The target is a plasmid stabilization protein from Brevundimonas.

Target sequence: MKIRLSLDAIQDRRRVIGFLRGVNPNAARRAGHTITRSIGQLAETPMIGIELDGLRHLYIPFGASGYVVQYRVDADLIVVARIFHALEAR

Starting minibinder sequence: MSLEEYQKALNEEIKNNQNVDVDLDMLDGRPAFTAIVAGALVALVENPDADFVVIGAKPVTPETTEAEIEAIKEEFVPVIRKWWEENQ

Folding the sequences together gives this model.
């Protein structure tokens, strides 16, 4: 399946990585790779995220917490809508 | 248009909250990014600040088919791999 990142998701990724970079640059680099690789794996397992209110939520463990990717599946296309740190994904 | 001009167009679209969608394809276990900007399909890489850098471009039109888009993405593969090798 094809994967597309919305503008909101692009900006969200910059925001969550940018915050971590200010505290721990090496962890920020690893988090960036982990997030993008986990999104890429959705092409093979698009339904793995938990469906809530018309969006699927993929939890990505990282360190003591993690990230949440909100996405939807439109026919042959996965659209990544938002990316949050797990503590803000409430 | 030059790659520099495509870069400026991309940056302006993102800055002005214009609808810019970025496609992600996995190549050699690494993410490869593309988008349509200013009448071209552009190949993108991320810098350390998670900003996109344009490293390739090929003009497209509304008549360009999905099959032609995928063919252009295949043309970008060696460009992306070369960039990765040079910027390890």
């Amino acid at each position: 399946m094809k994967i597309r990142l919305s503008l909101d998701a692009i900006q969200d990724r910059r925001r969550v990585i940018g915050f971590l970079r200010g505290v721990n640059p090496n962890a920020a680099r690893r988090a960036g790779h982990t997030i993008t690789r986990s999104i890429g794996q959705l092409a093979e397992t698009p339904m793995i995220g938990i469906e809530l209110d018309g969006l699927r939520h993929l939890y990505i463990p990282f360190g003591a917490s993690g990230y949440v990717v909100q996405y939807r599946v439109d026919a042959d296309l996965i659209v990544v809508a938002r990316i949050f740190h797990a503590l803000e994904a409430r | 248009m030059s790659l520099e001009e495509y870069q400026k167009a991309l940056n302006e679209e993102i800055k002005n909250n214009q609808n810019v969608d970025v496609d992600l394809d996995m190549l050699d276990g690494r993410p490869a990014f593309t988008a349509i900007v200013a009448g071209a399909l552009v190949a993108l890489v991320e810098n350390p600040d998670a900003d996109f850098v344009v490293i390739g471009a090929k003009p497209v039109t509304p008549e360009t088919t999905e099959a032609e888009i995928e063919a252009i993405k295949e043309e970008f593969v060696p460009v992306i791999r070369k960039w990765w090798e040079e910027n390890q």

All structures and binding effects described here are computed predictions, not measurements.

## Design 1: P31H

Binder P31, in strand 2, rests against target T36. With P31H, predicted affinity is far lower than for the starting sequence, which remains the working design. The variant cannot be placed reliably on the target, perhaps because histidine is too bulky for the site.

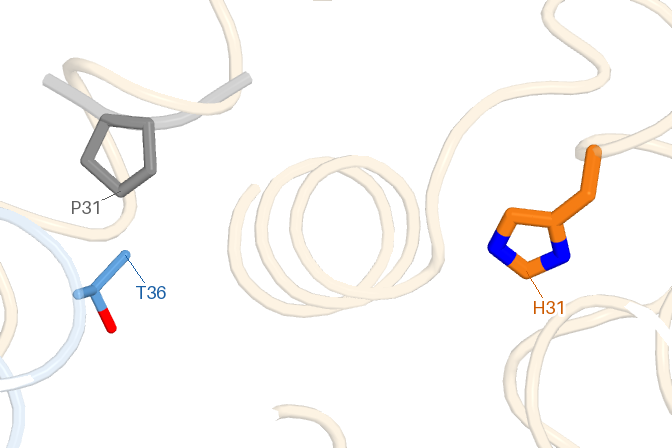
P31H laid onto the earlier pose near target T36, with the old side chain gray, the new one orange and target residues blue. Each close-up shows one of several predicted models, with close polar atoms joined by dashes; some don't hold up in repeat predictions, and the text doesn't count them.

## Design 2: E46R

E46R reverses a charge in binder strand 3, where glutamate forms a salt bridge with target R13. The computed result is a large loss in affinity. No dependable binding mode emerges, plausibly because two arginines now repel each other.

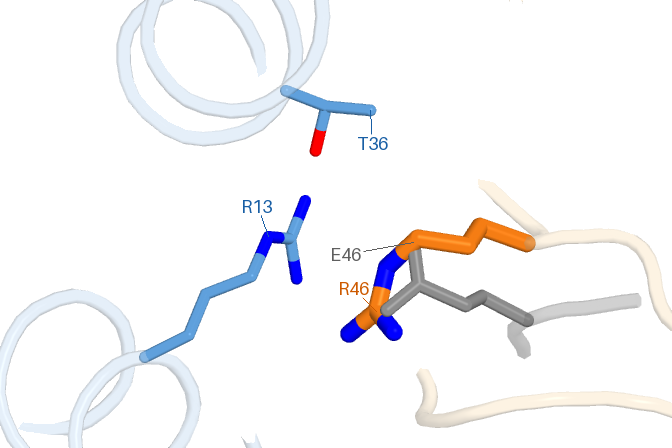
E46R with target R13 and T36.

## Design 3: E46K

E46K puts lysine in place of the same partner of target R13. This variant is predicted to be a far weaker binder than the working design. Its placement is also uncertain, suggesting that the trouble is positive charge rather than arginine's shape.

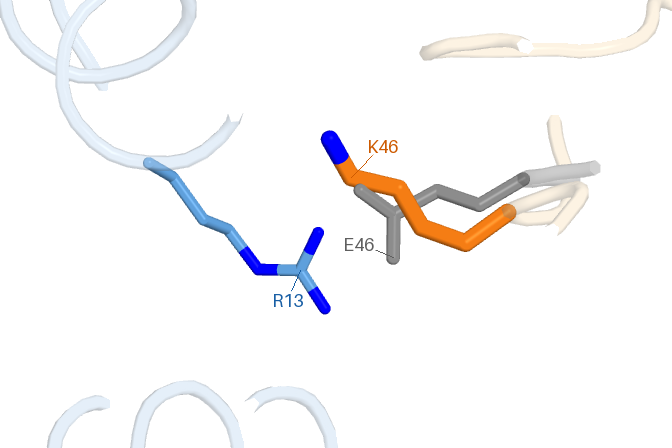
E46K with target R13.

## Design 4: M26H

Binder M26, in strand 1, lies against target G40. M26H produces much weaker modelled binding, with no trustworthy complex. Glycine leaves the target helix's backbone exposed, and flexible, nonpolar methionine probably covers it better than a rigid, polar ring.

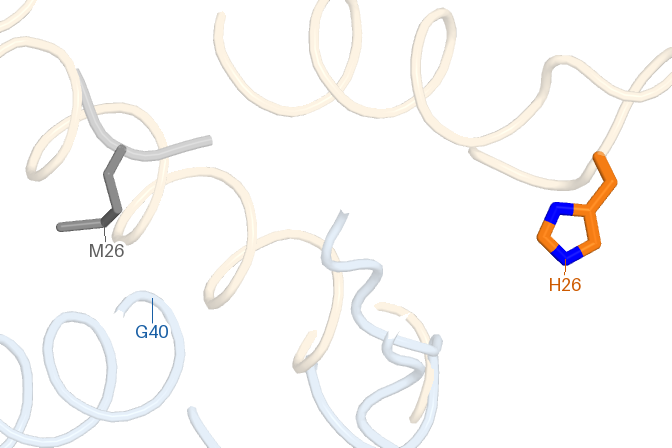
M26H laid onto the earlier pose near target G40.

## Design 5: E70R

Binder E70, in helix 2, forms a salt bridge with target K2. In predicted binding, E70R is neither a gain nor a loss, and E70 stays. Arginine finds no lasting partner, while binder P48 gains contact with target R29. The bridge appears dispensable.

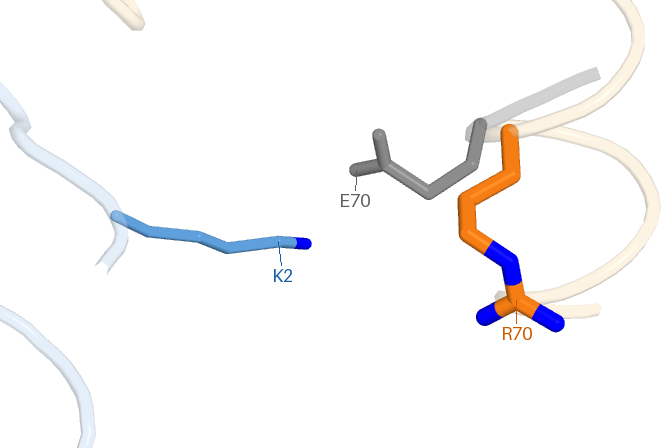
E70R with target K2.

## Design 6: G29S

G29S adds a side chain to a binder loop glycine that grazes target R37. Predicted affinity falls far below that of the working design. There is no reliable complex to explain why, though the loop may need a backbone conformation that favors glycine.

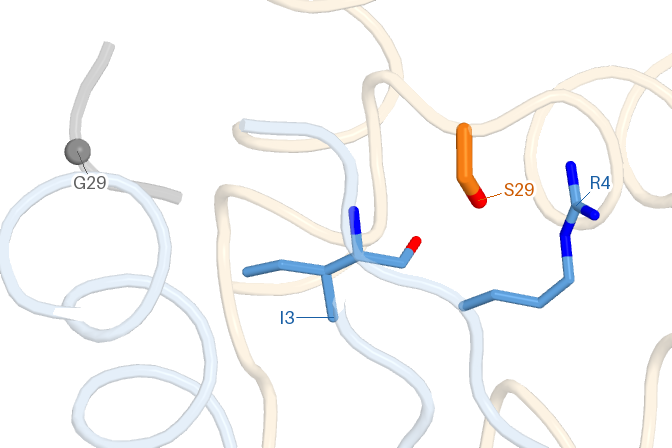
G29S laid onto the earlier pose, with target I3 and R4.

## Design 7: E66Y

Binder E66, in helix 2, has only marginal contact with target K2. E66Y gives essentially no change in computed affinity and is not kept. Tyrosine stays just as peripheral. Elsewhere, binder L24 meets target I39 and binder P48 meets target R29, without evident benefit.

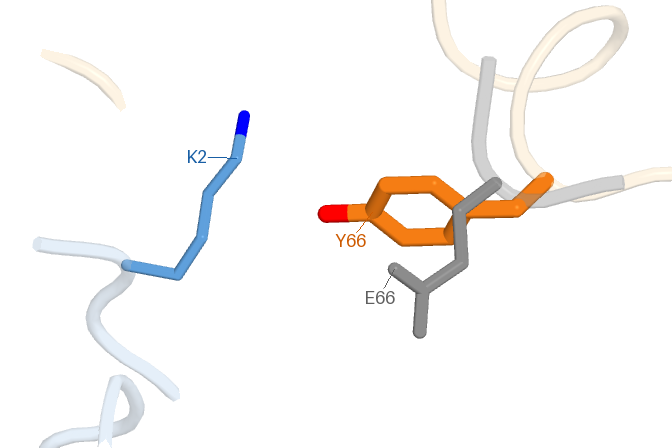
E66Y with target K2.

## Design 8: W84R

Binder W84, also in helix 2, has no persistent contact with the target. The W84R variant is predicted to bind about like the working design, which stands. Arginine does not engage the target either, the likely reason so drastic a replacement matters so little.

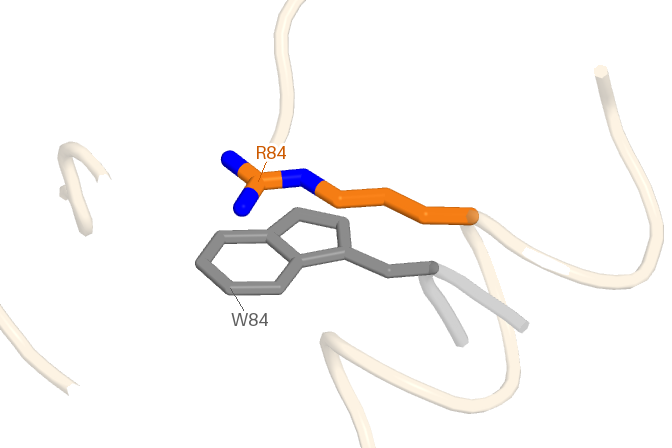
W84R, with no target residue close enough to draw.

## Design 9: E46Q

E46Q removes the charge that pairs with target R13 while roughly preserving side-chain shape. It produces weaker predicted binding, so E46 stays. Glutamine still hydrogen bonds to target R13, but the salt bridge is gone. The series points to charge: negative is best, neutral worse and positive far worse.

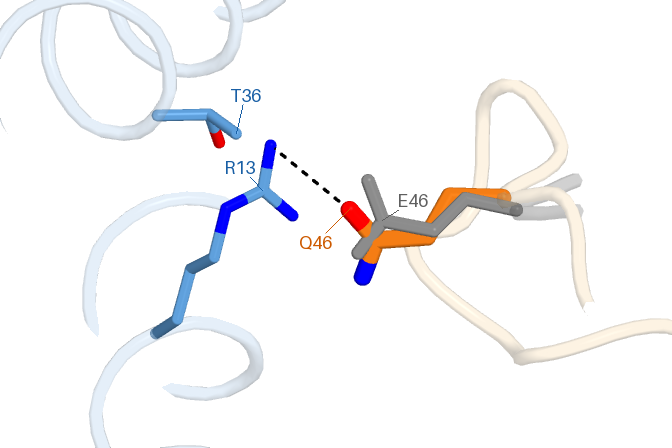
E46Q with target R13 and T36.

## Design 10: D21E

D21E lengthens an acidic binder loop residue that leans on target R4. In modelled binding it is an improvement, and it becomes the working design. Glutamate lies against the same arginine, so the contacts do not explain the gain. Its extra reach may bring the opposite charges closer.

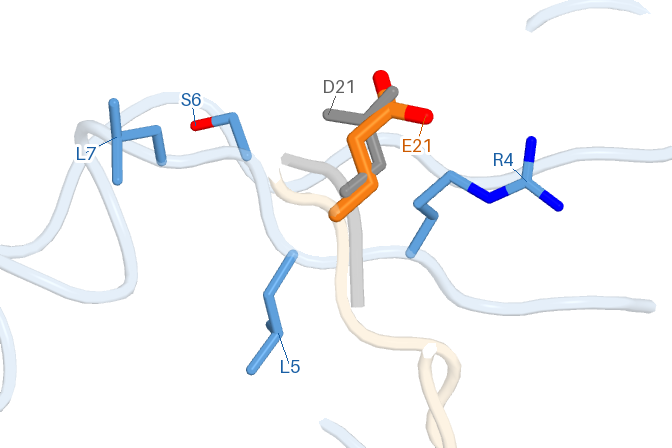
D21E with target R4, L5, S6 and L7.

## Design 11: D49E

Binder loop residue D49 sits against target R21, making a salt bridge and a backbone hydrogen bond. With D49E, predicted affinity is similar, and D49 stays. Glutamate preserves these interactions, although binder P48 loses its backbone hydrogen bond to target R21. Either acid seems to serve.

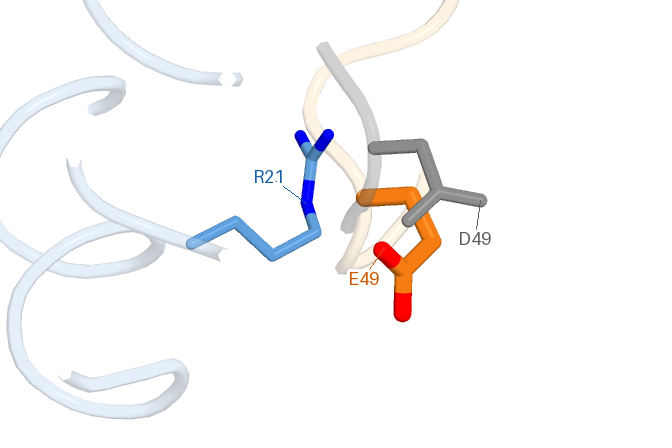
D49E with target R21.

## Design 12: A50G

Binder A50, in strand 4, touches target I17. A50G brings no real change in computed affinity and is set aside. Glycine makes a backbone hydrogen bond to target R13, and binder E46 gains a hydrogen bond to target T36. Losses may offset these: binder I14 leaves target L7, and binder P48 loses its bond to target R21.

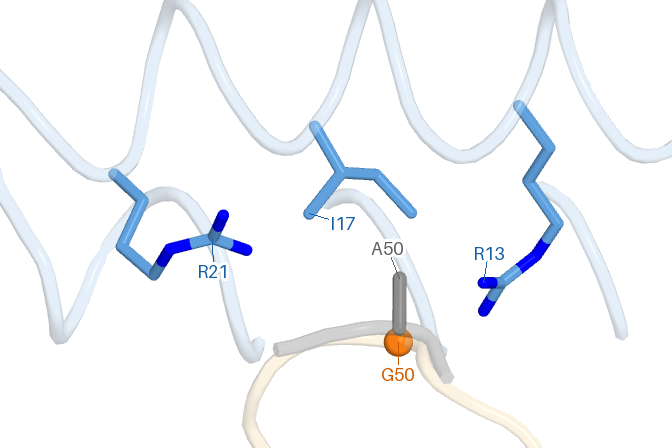
A50G with target R13, I17 and R21.

## Design 13: A50I

A50I instead enlarges the side chain facing target I17. The variant is expected to bind much like the working design, which keeps alanine. Isoleucine reaches target R13, I17 and G32, while binder P48 again loses its bond to target R21. There seems to be room for nonpolar bulk, but no net reward.

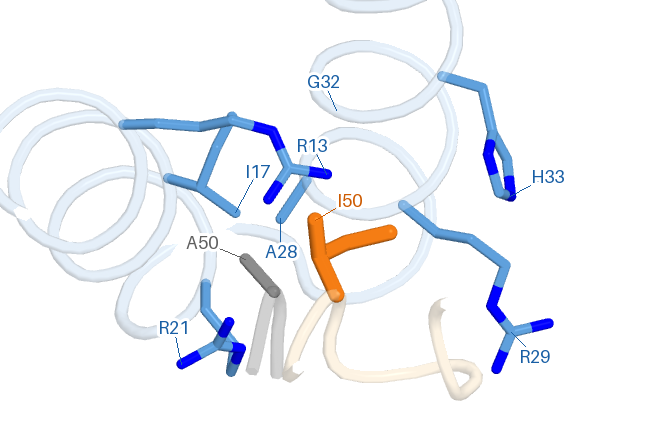
A50I with target R13, I17, R21, A28, R29, G32 and H33.

## Design 14: F52I

Binder F52, in strand 4, presses against target I10. F52I produces tighter predicted binding and joins D21E in the working design.

Isoleucine lies against target R13 instead, and binder I14 takes up contact with target I10. Binder N11 and E46 gain hydrogen bonds to target R14 and H33, respectively. Meanwhile, target R21 loses its hydrogen bond with binder P48 and its salt bridge with binder D49, and target R14 loses its bridge with binder D51. The smaller side chain may let the surfaces settle into a better overall fit.

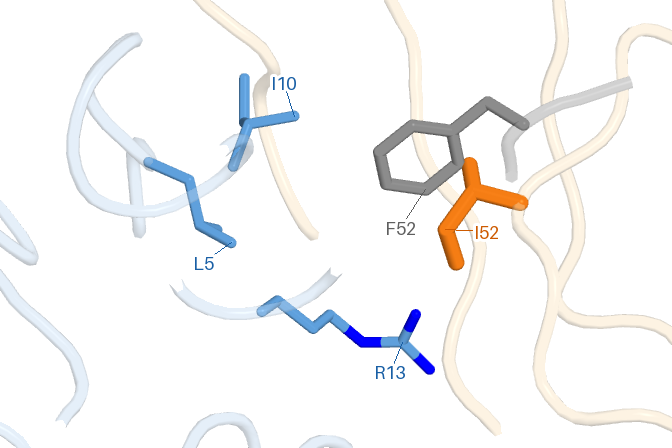
F52I with target L5, I10 and R13.

## Design 15: P48A

Binder loop residue P48 now makes a backbone hydrogen bond to target H33. In computed binding, P48A is a step forward, and it is carried on with D21E/F52I. Alanine keeps that bond, while binder E21 loses a salt bridge to target R4 and binder L24 loses contact with target I39. These changes do not explain the gain, though removing proline's ring may relax the loop.

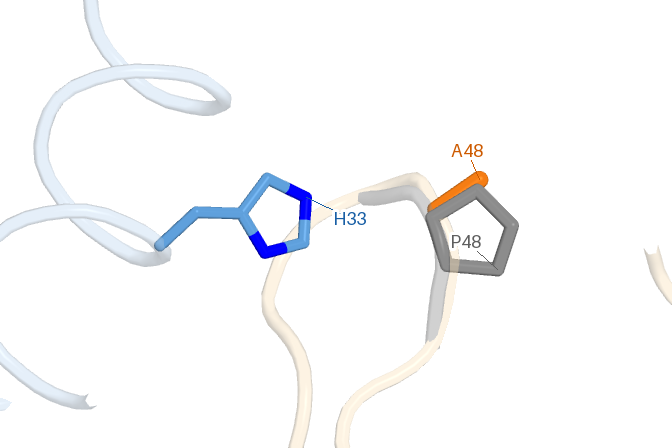
P48A with target H33.

## Design 16: N17G

Binder loop residue N17 hydrogen bonds to target Q11. With N17G, predicted affinity is about the same, and N17 stays. Glycine only brushes target L7 and Q11. The lost bond probably contributes little, as is common where water can substitute.

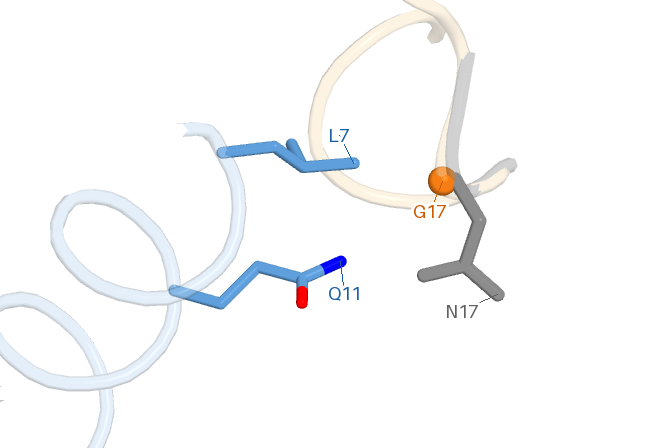
N17G with target L7 and Q11.

## Design 17: E70Q

E70Q neutralizes the binder glutamate paired with target K2. Modelled affinity is essentially unchanged, and the working design stands. Glutamine holds no stable contact, which agrees with E70R in suggesting that this salt bridge adds little.

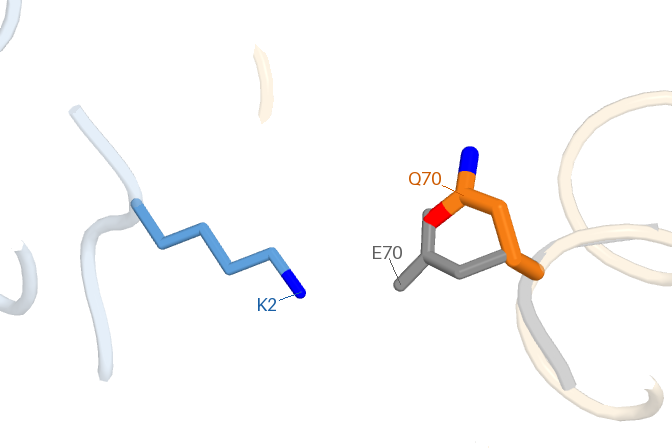
E70Q with target K2.

## Design 18: P31N

P31N replaces the binder proline resting on target T36 with a small polar residue. The variant is predicted to be a much weaker binder and is dropped. Like P31H, it has no reliable placement. Bulk alone now seems an unlikely explanation, and proline's nonpolar ring or constrained backbone may be what matters.

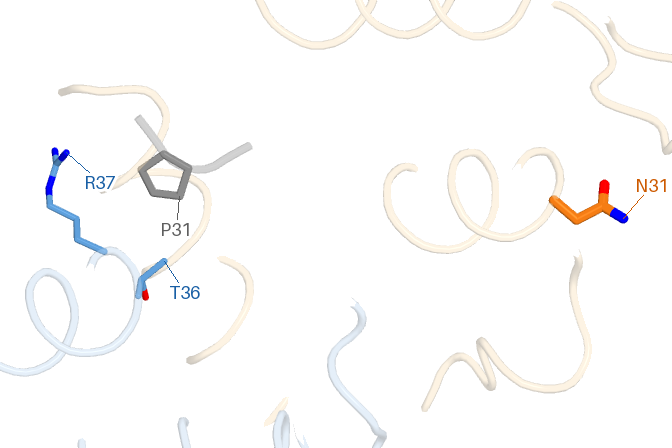
P31N laid onto the earlier pose near target T36 and R37.

## Design 19: A50N

Binder A50 now nestles against target R29 and G32, with a backbone hydrogen bond to target R13. A50N produces far weaker predicted binding and is not kept.

Asparagine touches target I17 and hydrogen bonds to target R21 and the backbone of target R29. Binder E21 regains its bridge to target R4, but binder N11 loses target R14, and binder I14 no longer lies against target I10 and R14. Since glycine and isoleucine are tolerated, albeit in an earlier working design, polarity is a likelier cause than size. The amide's new bonds may draw binder helix 1 away from the target.

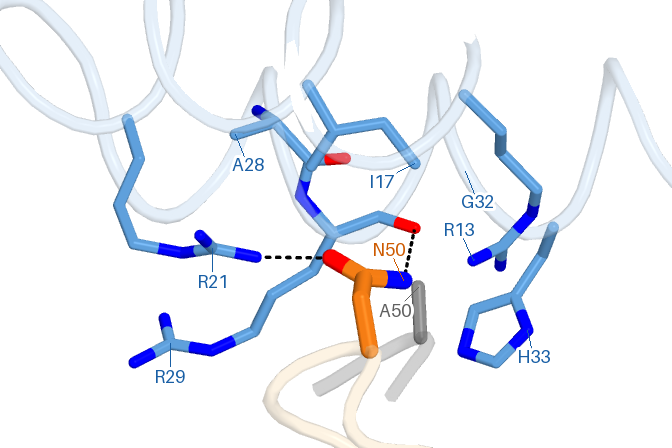
A50N with target R13, I17, R21, A28, R29, G32 and H33.

## What the predictions favor

The best design is D21E/P48A/F52I, predicted to bind far better than the start, with a confidently modelled interface.

Final sequence: MSLEEYQKALNEEIKNNQNVEVDLDMLDGRPAFTAIVAGALVALVENADADIVVIGAKPVTPETTEAEIEAIKEEFVPVIRKWWEENQ

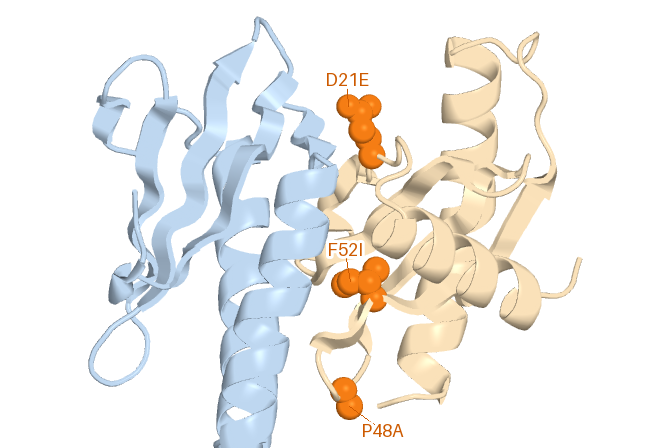
The final complex, with the target pale blue, the binder pale orange and the D21E/P48A/F52I side chains as orange spheres.

In the model, binder V22 and L24 pair backbone to backbone with the target strand at L5 and I3, while binder I14 covers target I10 and binder F33 meets target T36. None of these positions is varied here. Along the target's arginine-rich helices, the predictions favor a negative charge at binder position 46, facing target R13, together with methionine at 26, glycine at 29 and proline at 31. They also prefer the longer acid at binder position 21, alanine over proline at 48, and isoleucine over phenylalanine at 52.

Binder positions 17, 49, 66, 70 and 84 tolerate the replacements tried, even where a hydrogen bond or salt bridge disappears. What the predictions disfavor in the binder is a neutral or positive residue at 46, histidine at 26, serine at 29, polar substitutes for proline at 31, and asparagine at 50, where glycine or a nonpolar side chain is the safer choice.